# Fitting a nanobody to an archaeal ferredoxin domain protein

This site on a (2Fe-2S) ferredoxin domain-containing protein from Archaeoglobi sets oily helical leucines beside lysines and polar loops. A binder has to cover hydrocarbon without stranding the polar groups next to it. All structures and binding effects described here are computed, and none was measured.

Target sequence: MRIGIKYCGGCNESYKREMIEEILKRELKNCQFFYSNNADLIVCISGCKKGCAAEKVSGNFVHFDEWVGEDKVLTKIKAKLSELLRS

Starting nanobody: QVQLQESGGGLVQAGGSLRLSCAASGRTFDMPLMGWYRQAPGKERELVATILVDIVEQYADSVRGRFTIARDNAKNTVYLQMNSLNPEDTAVYYCNAADIRLYHFRRYNYWGQGTQVTVSS

Predicted complex (target, then binder):
């Protein structure tokens, strides 16, 4: 499965966005990670509430714009992945 | 290409347990979705359990709480632990592996040949 990681540089970072990427790479097995929009799932990681990383994203995506804790990061990813299986 | 070989089926009394194994060979690191389906005589093949990227598990309502899917990436093997078996669980059990993009086209999925599970009362 191809996971796209998308950052934006449009604002001052209010949290370390790389923490979300590190969690995903640790917890998601049998996946390949890319820094592109050509993926099966795109994880948009904005540094602040402007949400610029989610702009012009088409297809299956999840968006993070604040640090919500590891458990909520995983819960949000699980919910989206479960949605892909149903569609 | 991916080849799947099931094992661990057999005859068991109601209330008993079995563990099914599915050994995968070939290009298995590209198969994020693996699972188990079953088909009883005269019925359509139905989903039993799936595991996606080792984090998302799905179960049929009829097996939830009794069956557990697990994946051992080092052995390229997926397991189905079946507890509290009843006669309604009697079926041929099939291992499945899929790319998520090909999941909806069915004919691009990889299937094992099946293993018989028979639960007597």
């Amino acid at each position: 499965m191809r996971i796209g990681i998308k950052y934006c540089g449009g604002c001052n970072e209010s949290y370390k966005r790389e923490m979300i990427e590190e969690i995903l790479k640790r917890e998601l097995k049998n996946c390949q990670f890319f820094y592109s929009n050509n993926a099966d799932l795109i994880v948009c990681i904005s540094g602040c509430k402007k949400g610029c990383a989610a702009e012009k994203v088409s297809g299956n995506f999840v968006h993070f714009d604040e640090w919500v804790g590891e458990d909520k990061v995983l819960t949000k990813i699980k919910a989206k992945l479960s949605e892909l299986l149903r569609s | 290409q991916v080849q799947l070989q099931e094992s661990g089926g057999g005859l068991v009394q109601a209330g008993g347990s079995l563990r099914l194994s599915c050994a995968a060979s070939g290009r298995t690191f590209d198969m994020p979705l693996m699972g188990w389906y079953r088909q009883a005589p005269g019925k359509e093949r139905e989903l039993v359990a799936t595991i996606l990227v080792d984090i998302v598990e799905q179960y049929a309502d009829s097996v939830r709480g009794r069956f557990t899917i697990a994946r051992d990436n080092a052995k390229n093997t997926v397991y189905l632990q079946m507890n509290s078996l009843n006669p309604e669980d009697t079926a041929v059990y099939y291992c499945n592996a899929a790319d998520i993009r090909l999941y909806h086209f069915r004919r691009y999925n990889y299937w094992g040949q099946g293993t018989q599970v028979t639960v007597s009362s």

Numbering is sequential along each chain, with no antibody scheme. Mutations are always in the nanobody, and each design is built on and compared with the best so far, called the working design.

## Design 1: V56L/L102F/Y103N

V56 in CDR2 rests against the target's helical K78, L81 and S82, while L102 and Y103 in CDR3 have no lasting contact. The design ranks far worse. No reliable binding mode emerges, so the responsible mutation is unclear.

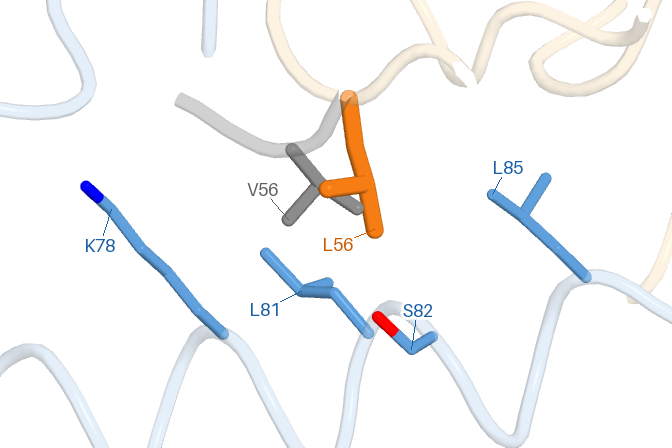
V56L near target K78, L81, S82 and L85, with the old side chain gray, the new orange and target residues blue. Here and below, any dashes link polar atoms that lie close in one sampled model; only those that persist from model to model count as bonds in the text.

## Design 2: V53L/V56T

V53 in CDR2 touches target L28 and C31 and forms a backbone-to-backbone hydrogen bond with K29; V56 meets the helix. Predicted affinity decreases sharply, and placement becomes uncertain. Leucine may crowd the loop, or threonine's hydroxyl may suit the helix poorly.

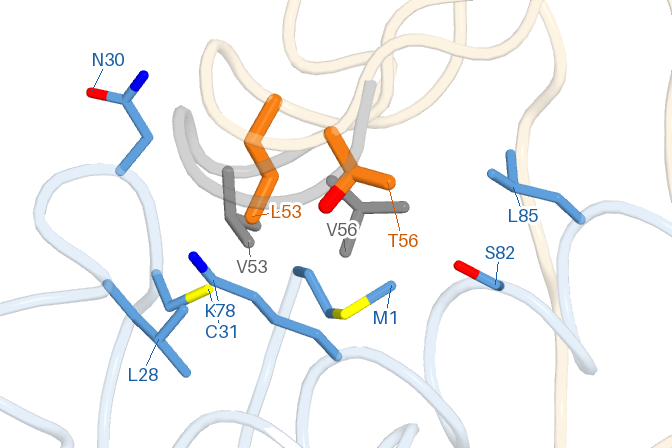
V53L/V56T near target L28, C31, K78 and S82.

## Design 3: P32L/R101K

P32 in CDR1 lies against target M1, and R101 in CDR3 against target R2. The pair is predicted to bind much worse, with no dependable complex. Lysine keeps the charge, so losing proline's backbone restraint is a plausible, unisolated cause.

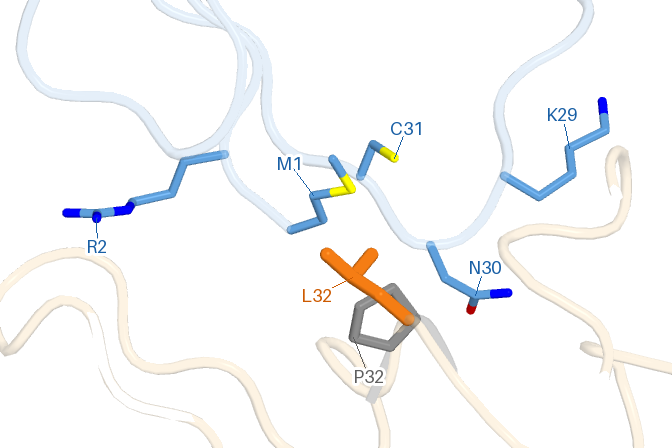
P32L, overlaid on the earlier pose, near target M1 and R2.

## Design 4: I55F/I100A

I55 in CDR2 bridges target L28, K78 and L81, and I100 in CDR3 touches target M1. This design ranks far worse and finds no convincing orientation. A rigid ring may fit the bridge badly, while alanine offers less hydrophobic surface.

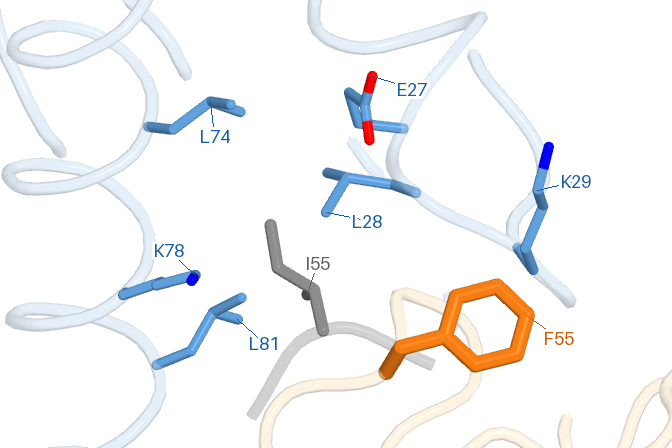
I55F, overlaid on the earlier pose, near target L28, K78 and L81.

## Design 5: Q58R/H104M

Q58 in CDR2 contacts target L85, whereas H104 in CDR3 has no regular partner. Predicted affinity decreases greatly. The complex is too uncertain to interpret, though arginine could be repelled by the target's nearby R86.

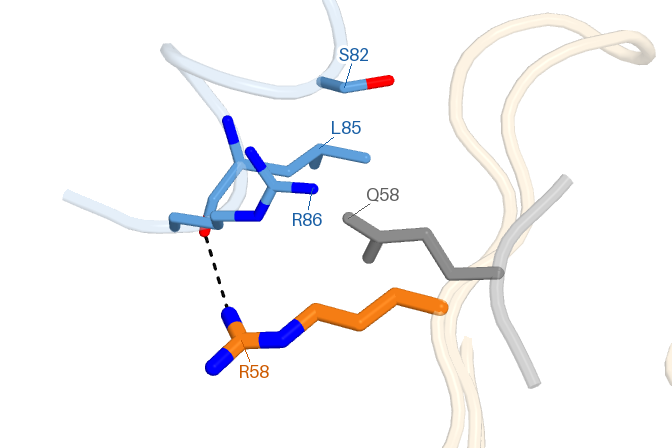
Q58R near target S82, L85 and R86.

## Design 6: L33F/I55R

L33 in CDR1 leans on target L85, and I55 sits among target L28, K78 and L81. The result ranks much worse, without a trustworthy pose. Arginine brings charge to leucines and a lysine, a likely mismatch, but the bulkier F33 may contribute.

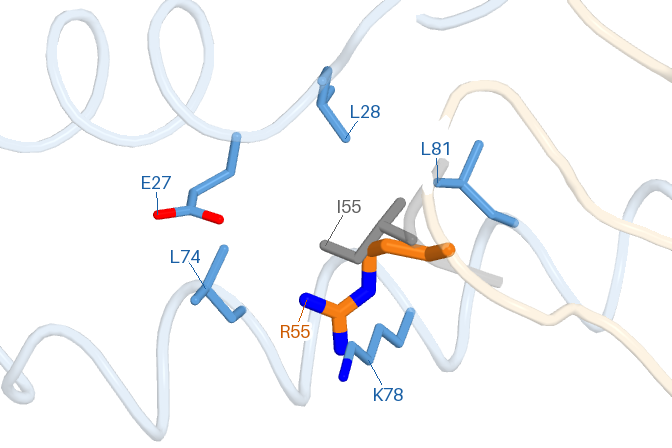
I55R, overlaid on the earlier pose, near target L28, K78 and L81.

## Design 7: I55P/R101Y

These mutations replace the same bridging isoleucine and the arginine beside target R2. The nanobody is predicted to bind far worse and has no settled position. Ring, charge and proline have all fared poorly at 55, suggesting a preference for an aliphatic chain, although each came with another mutation.

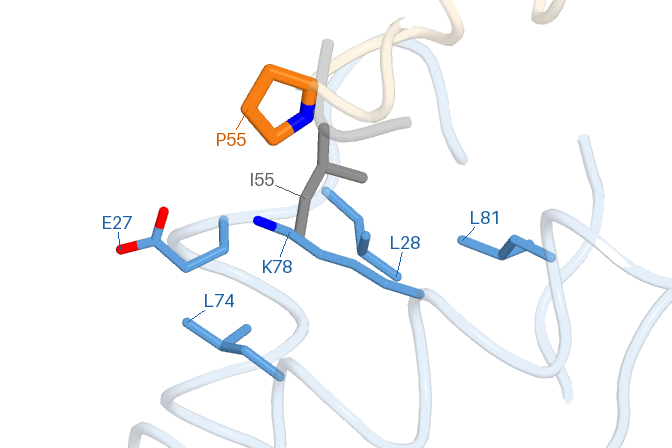
I55P, overlaid on the earlier pose, near target L28, K78 and L81.

## Design 8: F29H/D54V

F29 in CDR1 only grazes target N30, and D54 in CDR2 lies along target K29. Predicted affinity decreases steeply, leaving no credible complex. Valine removes a negative charge beside a lysine, and histidine might disturb CDR1's own packing.

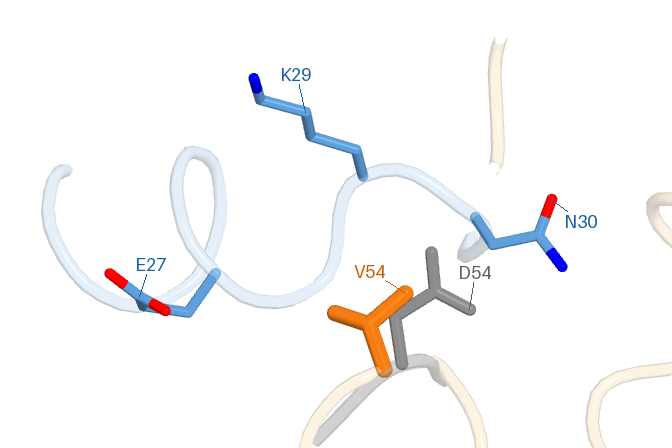
D54V near target E27, K29 and N30.

## Design 9: I100L/L102F

I100 touches target M1, while L102 has no persistent contact. The design ranks better and becomes the working design.

The nanobody shifts, and L100 meets target D40, though F102 still lacks a regular partner. V53, D54 and framework N73 gain contacts with target N30, including a hydrogen bond from D54. Meanwhile V53 loses target L28, and both V53 and D54 let go of target K29. The gain may reflect this reseating, and neither mutation can claim it alone.

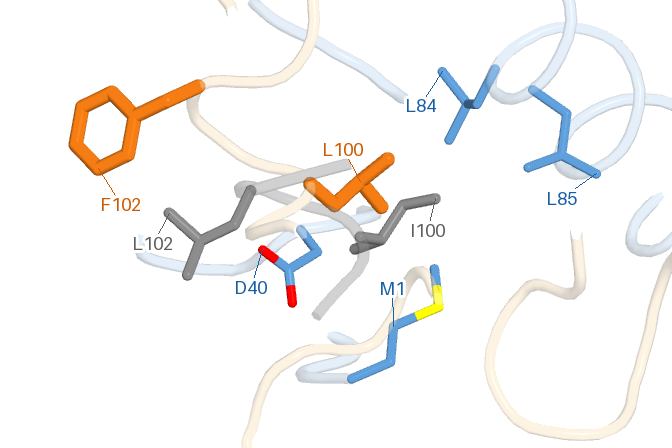
I100L/L102F near target M1, D40, L84 and L85.

## Design 10: L52N/V53S

In the working design, L52 in CDR2 covers target M1, L81 and L85, and V53 touches target M1, N30 and C31. The pair ranks far worse, with no reliable placement. Small polar side chains probably cover this largely oily surface poorly.

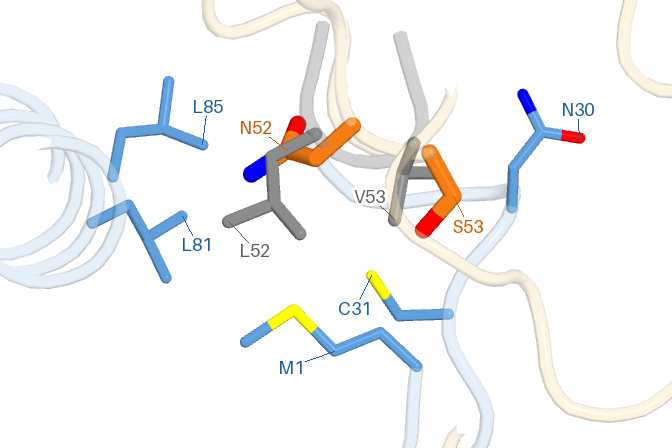
L52N/V53S, overlaid on the earlier pose, near target M1, C31, L81 and L85.

## Design 11: P32T/L52N/V56T

P32 contacts target M1, and L52 and V56 share target L81 and L85. Predicted affinity decreases sharply, and the binding mode is unresolved. Each mutation adds polarity against hydrophobic partners, likely costing hydration with little in return.

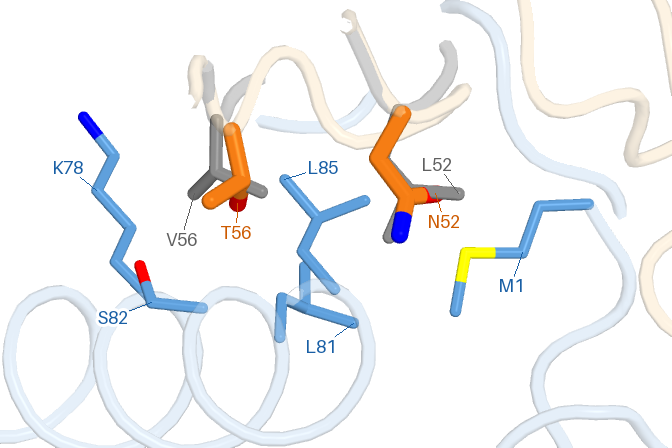
V56T and L52N, overlaid on the earlier pose, near target K78, L81 and L85.

## Design 12: P32W/L52I

Both original residues touch target M1, and L52 also reaches the helical leucines. This variant is predicted to bind much worse and cannot be placed with confidence. Hydrophobicity alone seems insufficient: tryptophan is far larger than proline, and isoleucine branches closer to the backbone than leucine.

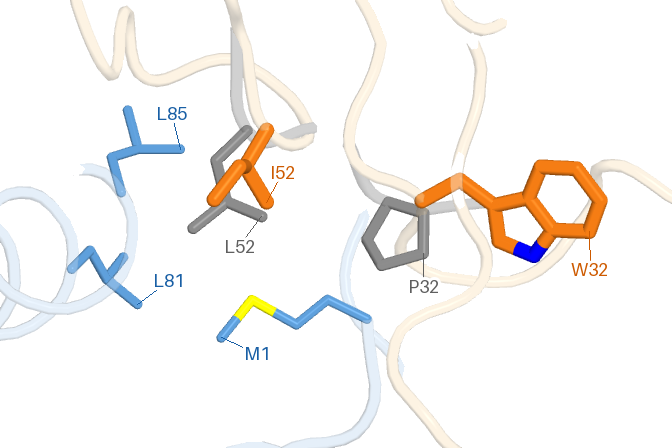
L52I/P32W, overlaid on the earlier pose, near target M1, L81 and L85.

## Design 13: P32D/L52Q

The same two residues flanking target M1 now become an acid and an amide. The design ranks far worse, again with an uncertain pose. Taken together, the replacements suggest that shape matters at these positions as well as polarity.

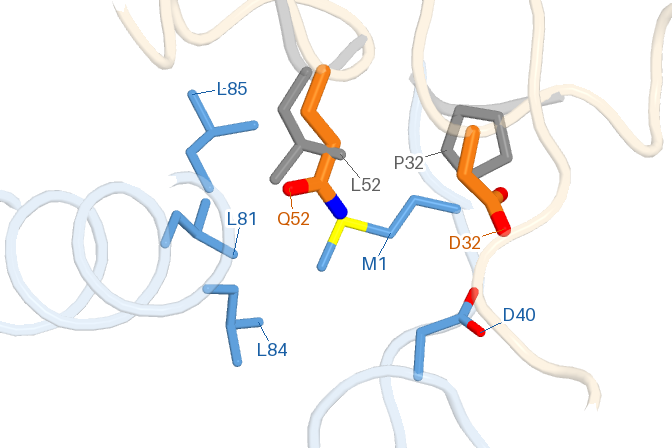
L52Q/P32D, overlaid on the earlier pose, near target M1, L81 and L85.

## Design 14: L33Q/E57W/R101S

L33 rests on target L85, which E57 in CDR2 merely brushes, and R101 sits close to the like-charged target R2. Predicted affinity decreases greatly, and no clear complex forms. Any relief from repulsion may be outweighed by a polar residue at 33 or bulk at 57.

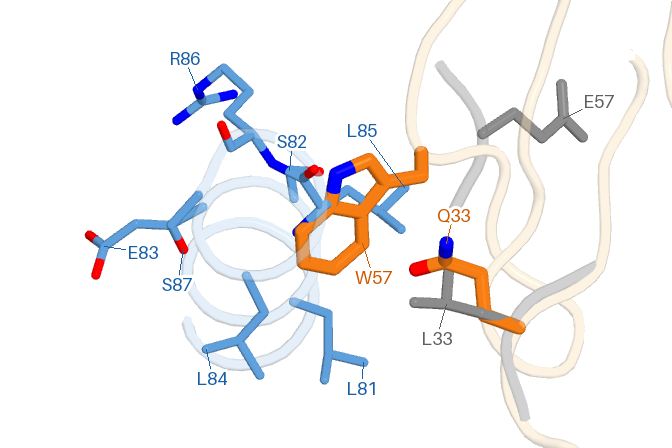
E57W/L33Q, overlaid on the earlier pose, near target L81, L85 and R86.

## Design 15: V56L/D99R/Y103N

V56 contacts target K78, L81 and L85. In CDR3, D99 has no stable partner, and Y103 now hydrogen-bonds to the backbone of target L85. The combination is predicted to bind far better and is carried forward.

The pose moves again. L56 lies against target K78, L81 and S82, while N103 meets target A39 and D40, with a backbone hydrogen bond to D40. R99 makes no lasting contact. V53 regains target L28 and its backbone bond to K29, and nanobody D30 bonds to the backbone of target M1. V53 and D54 give up their links to target N30, and L52 leaves target M1.

Anchoring both CDR2 and CDR3 may explain the gain. All of design 1's mutations are present, now joined by I100L and D99R, so their effect evidently depends on context.

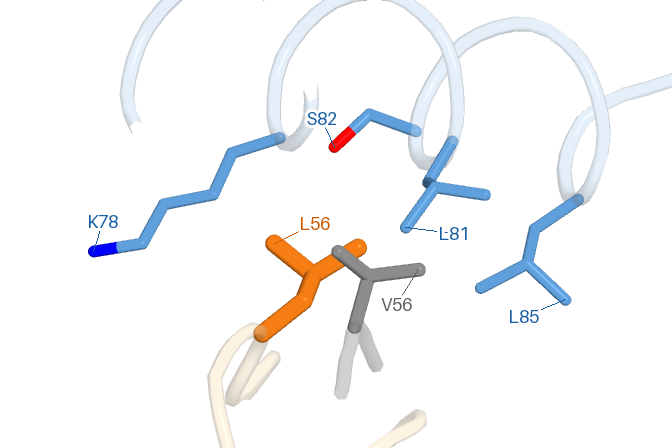
V56L near target K78, L81, S82 and L85.

## Design 16: M31L/M34I

In CDR1, M31 skims target N30, and M34 has no sustained contact. The design ranks better, and both mutations join the working design.

L31 and I34 engage the target no more than their predecessors, so their own contacts do not explain the result. Elsewhere, D54 recovers its hydrogen bond to target N30, which framework R71 now touches too. Altered packing within the nanobody could be responsible.

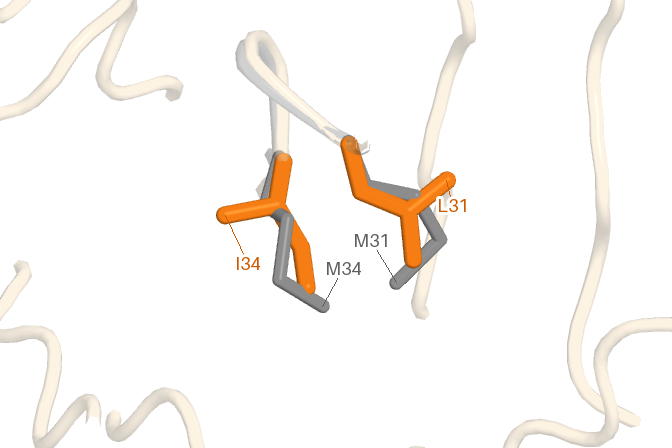
M31L/M34I, with no target residue close enough to draw.

## Design 17: V53I/D54W

V53 contacts target L28 and C31 and bonds to the K29 backbone. D54 lies along target K29 and hydrogen-bonds to N30. Predicted affinity decreases markedly.

I53 keeps the backbone bond and target L28, but trades C31 for M1 and L81. W54 touches target K29 and N30 without the hydrogen bond. N73 also loses its bond to target N30, and N103 releases target A39 and its backbone bond to D40. The added bulk seems to disrupt polar contacts across the interface.

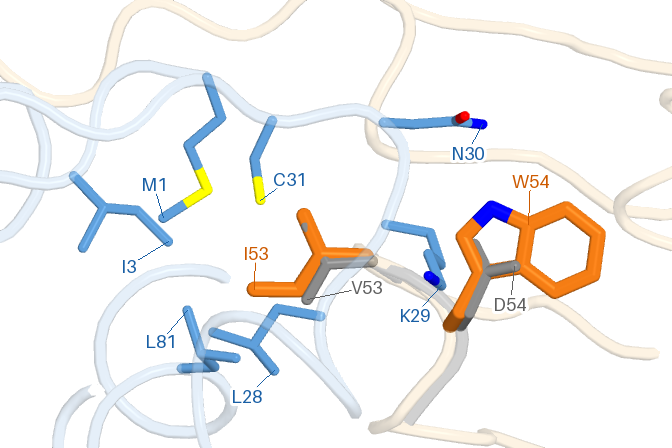
V53I/D54W near target M1, L28, K29, N30 and L81.

## Design 18: P32L/L56Y

P32 sits against target M1, and L56 against target K78, L81 and S82. This pair ranks far worse and yields no dependable pose. Tyrosine may be too large for the helix contact, though P32L also appeared in the poorly ranked design 3.

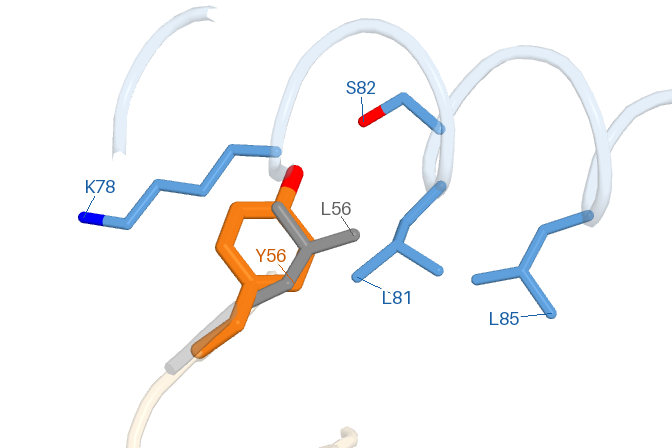
L56Y, overlaid on the earlier pose, near target K78, L81, S82 and L85.

## The resulting nanobody

Design 16 is the best overall. It carries M31L/M34I/V56L/D99R/I100L/L102F/Y103N, ranks far better than the start and has a confidently predicted interface.

Final sequence: QVQLQESGGGLVQAGGSLRLSCAASGRTFDLPLIGWYRQAPGKERELVATILVDILEQYADSVRGRFTIARDNAKNTVYLQMNSLNPEDTAVYYCNAARLRFNHFRRYNYWGQGTQVTVSS

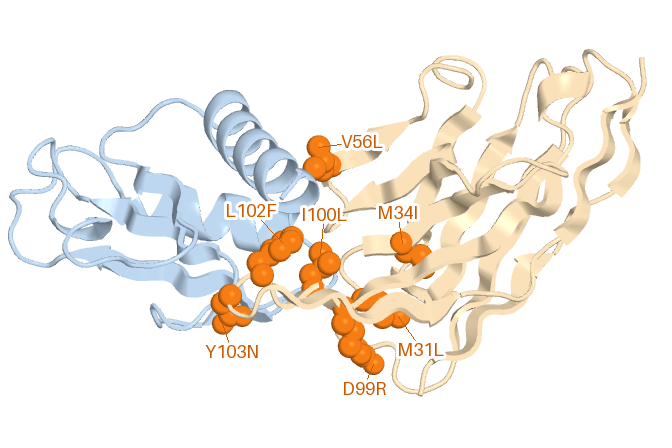
The final complex, with the target pale blue, the nanobody pale orange and side chains that differ from the start as orange spheres.

## What this target wants

The predictions favor an aliphatic CDR2 surface. L52, I55 and L56 between them cover the target's helical L28, K78, L81 and L85, while a compact V53 fits beside target C31 and bonds to the K29 backbone.

Around that core, they favor small polar partners, with D54 and N73 hydrogen-bonding to target N30. Target M1 takes P32 against it and a backbone bond from nanobody D30. In the final CDR3, aromatic F102 reaches target M1, D40 and L84, and both F102 and N103 make backbone hydrogen bonds with target D40.

The predictions disfavor replacing P32, L52 or I55, putting polar side chains at 53 or 56, and adding aromatic bulk at 54 through 56. Because mutations always came in groups, these preferences are inferences, and a mutation that fares poorly in one background may suit another.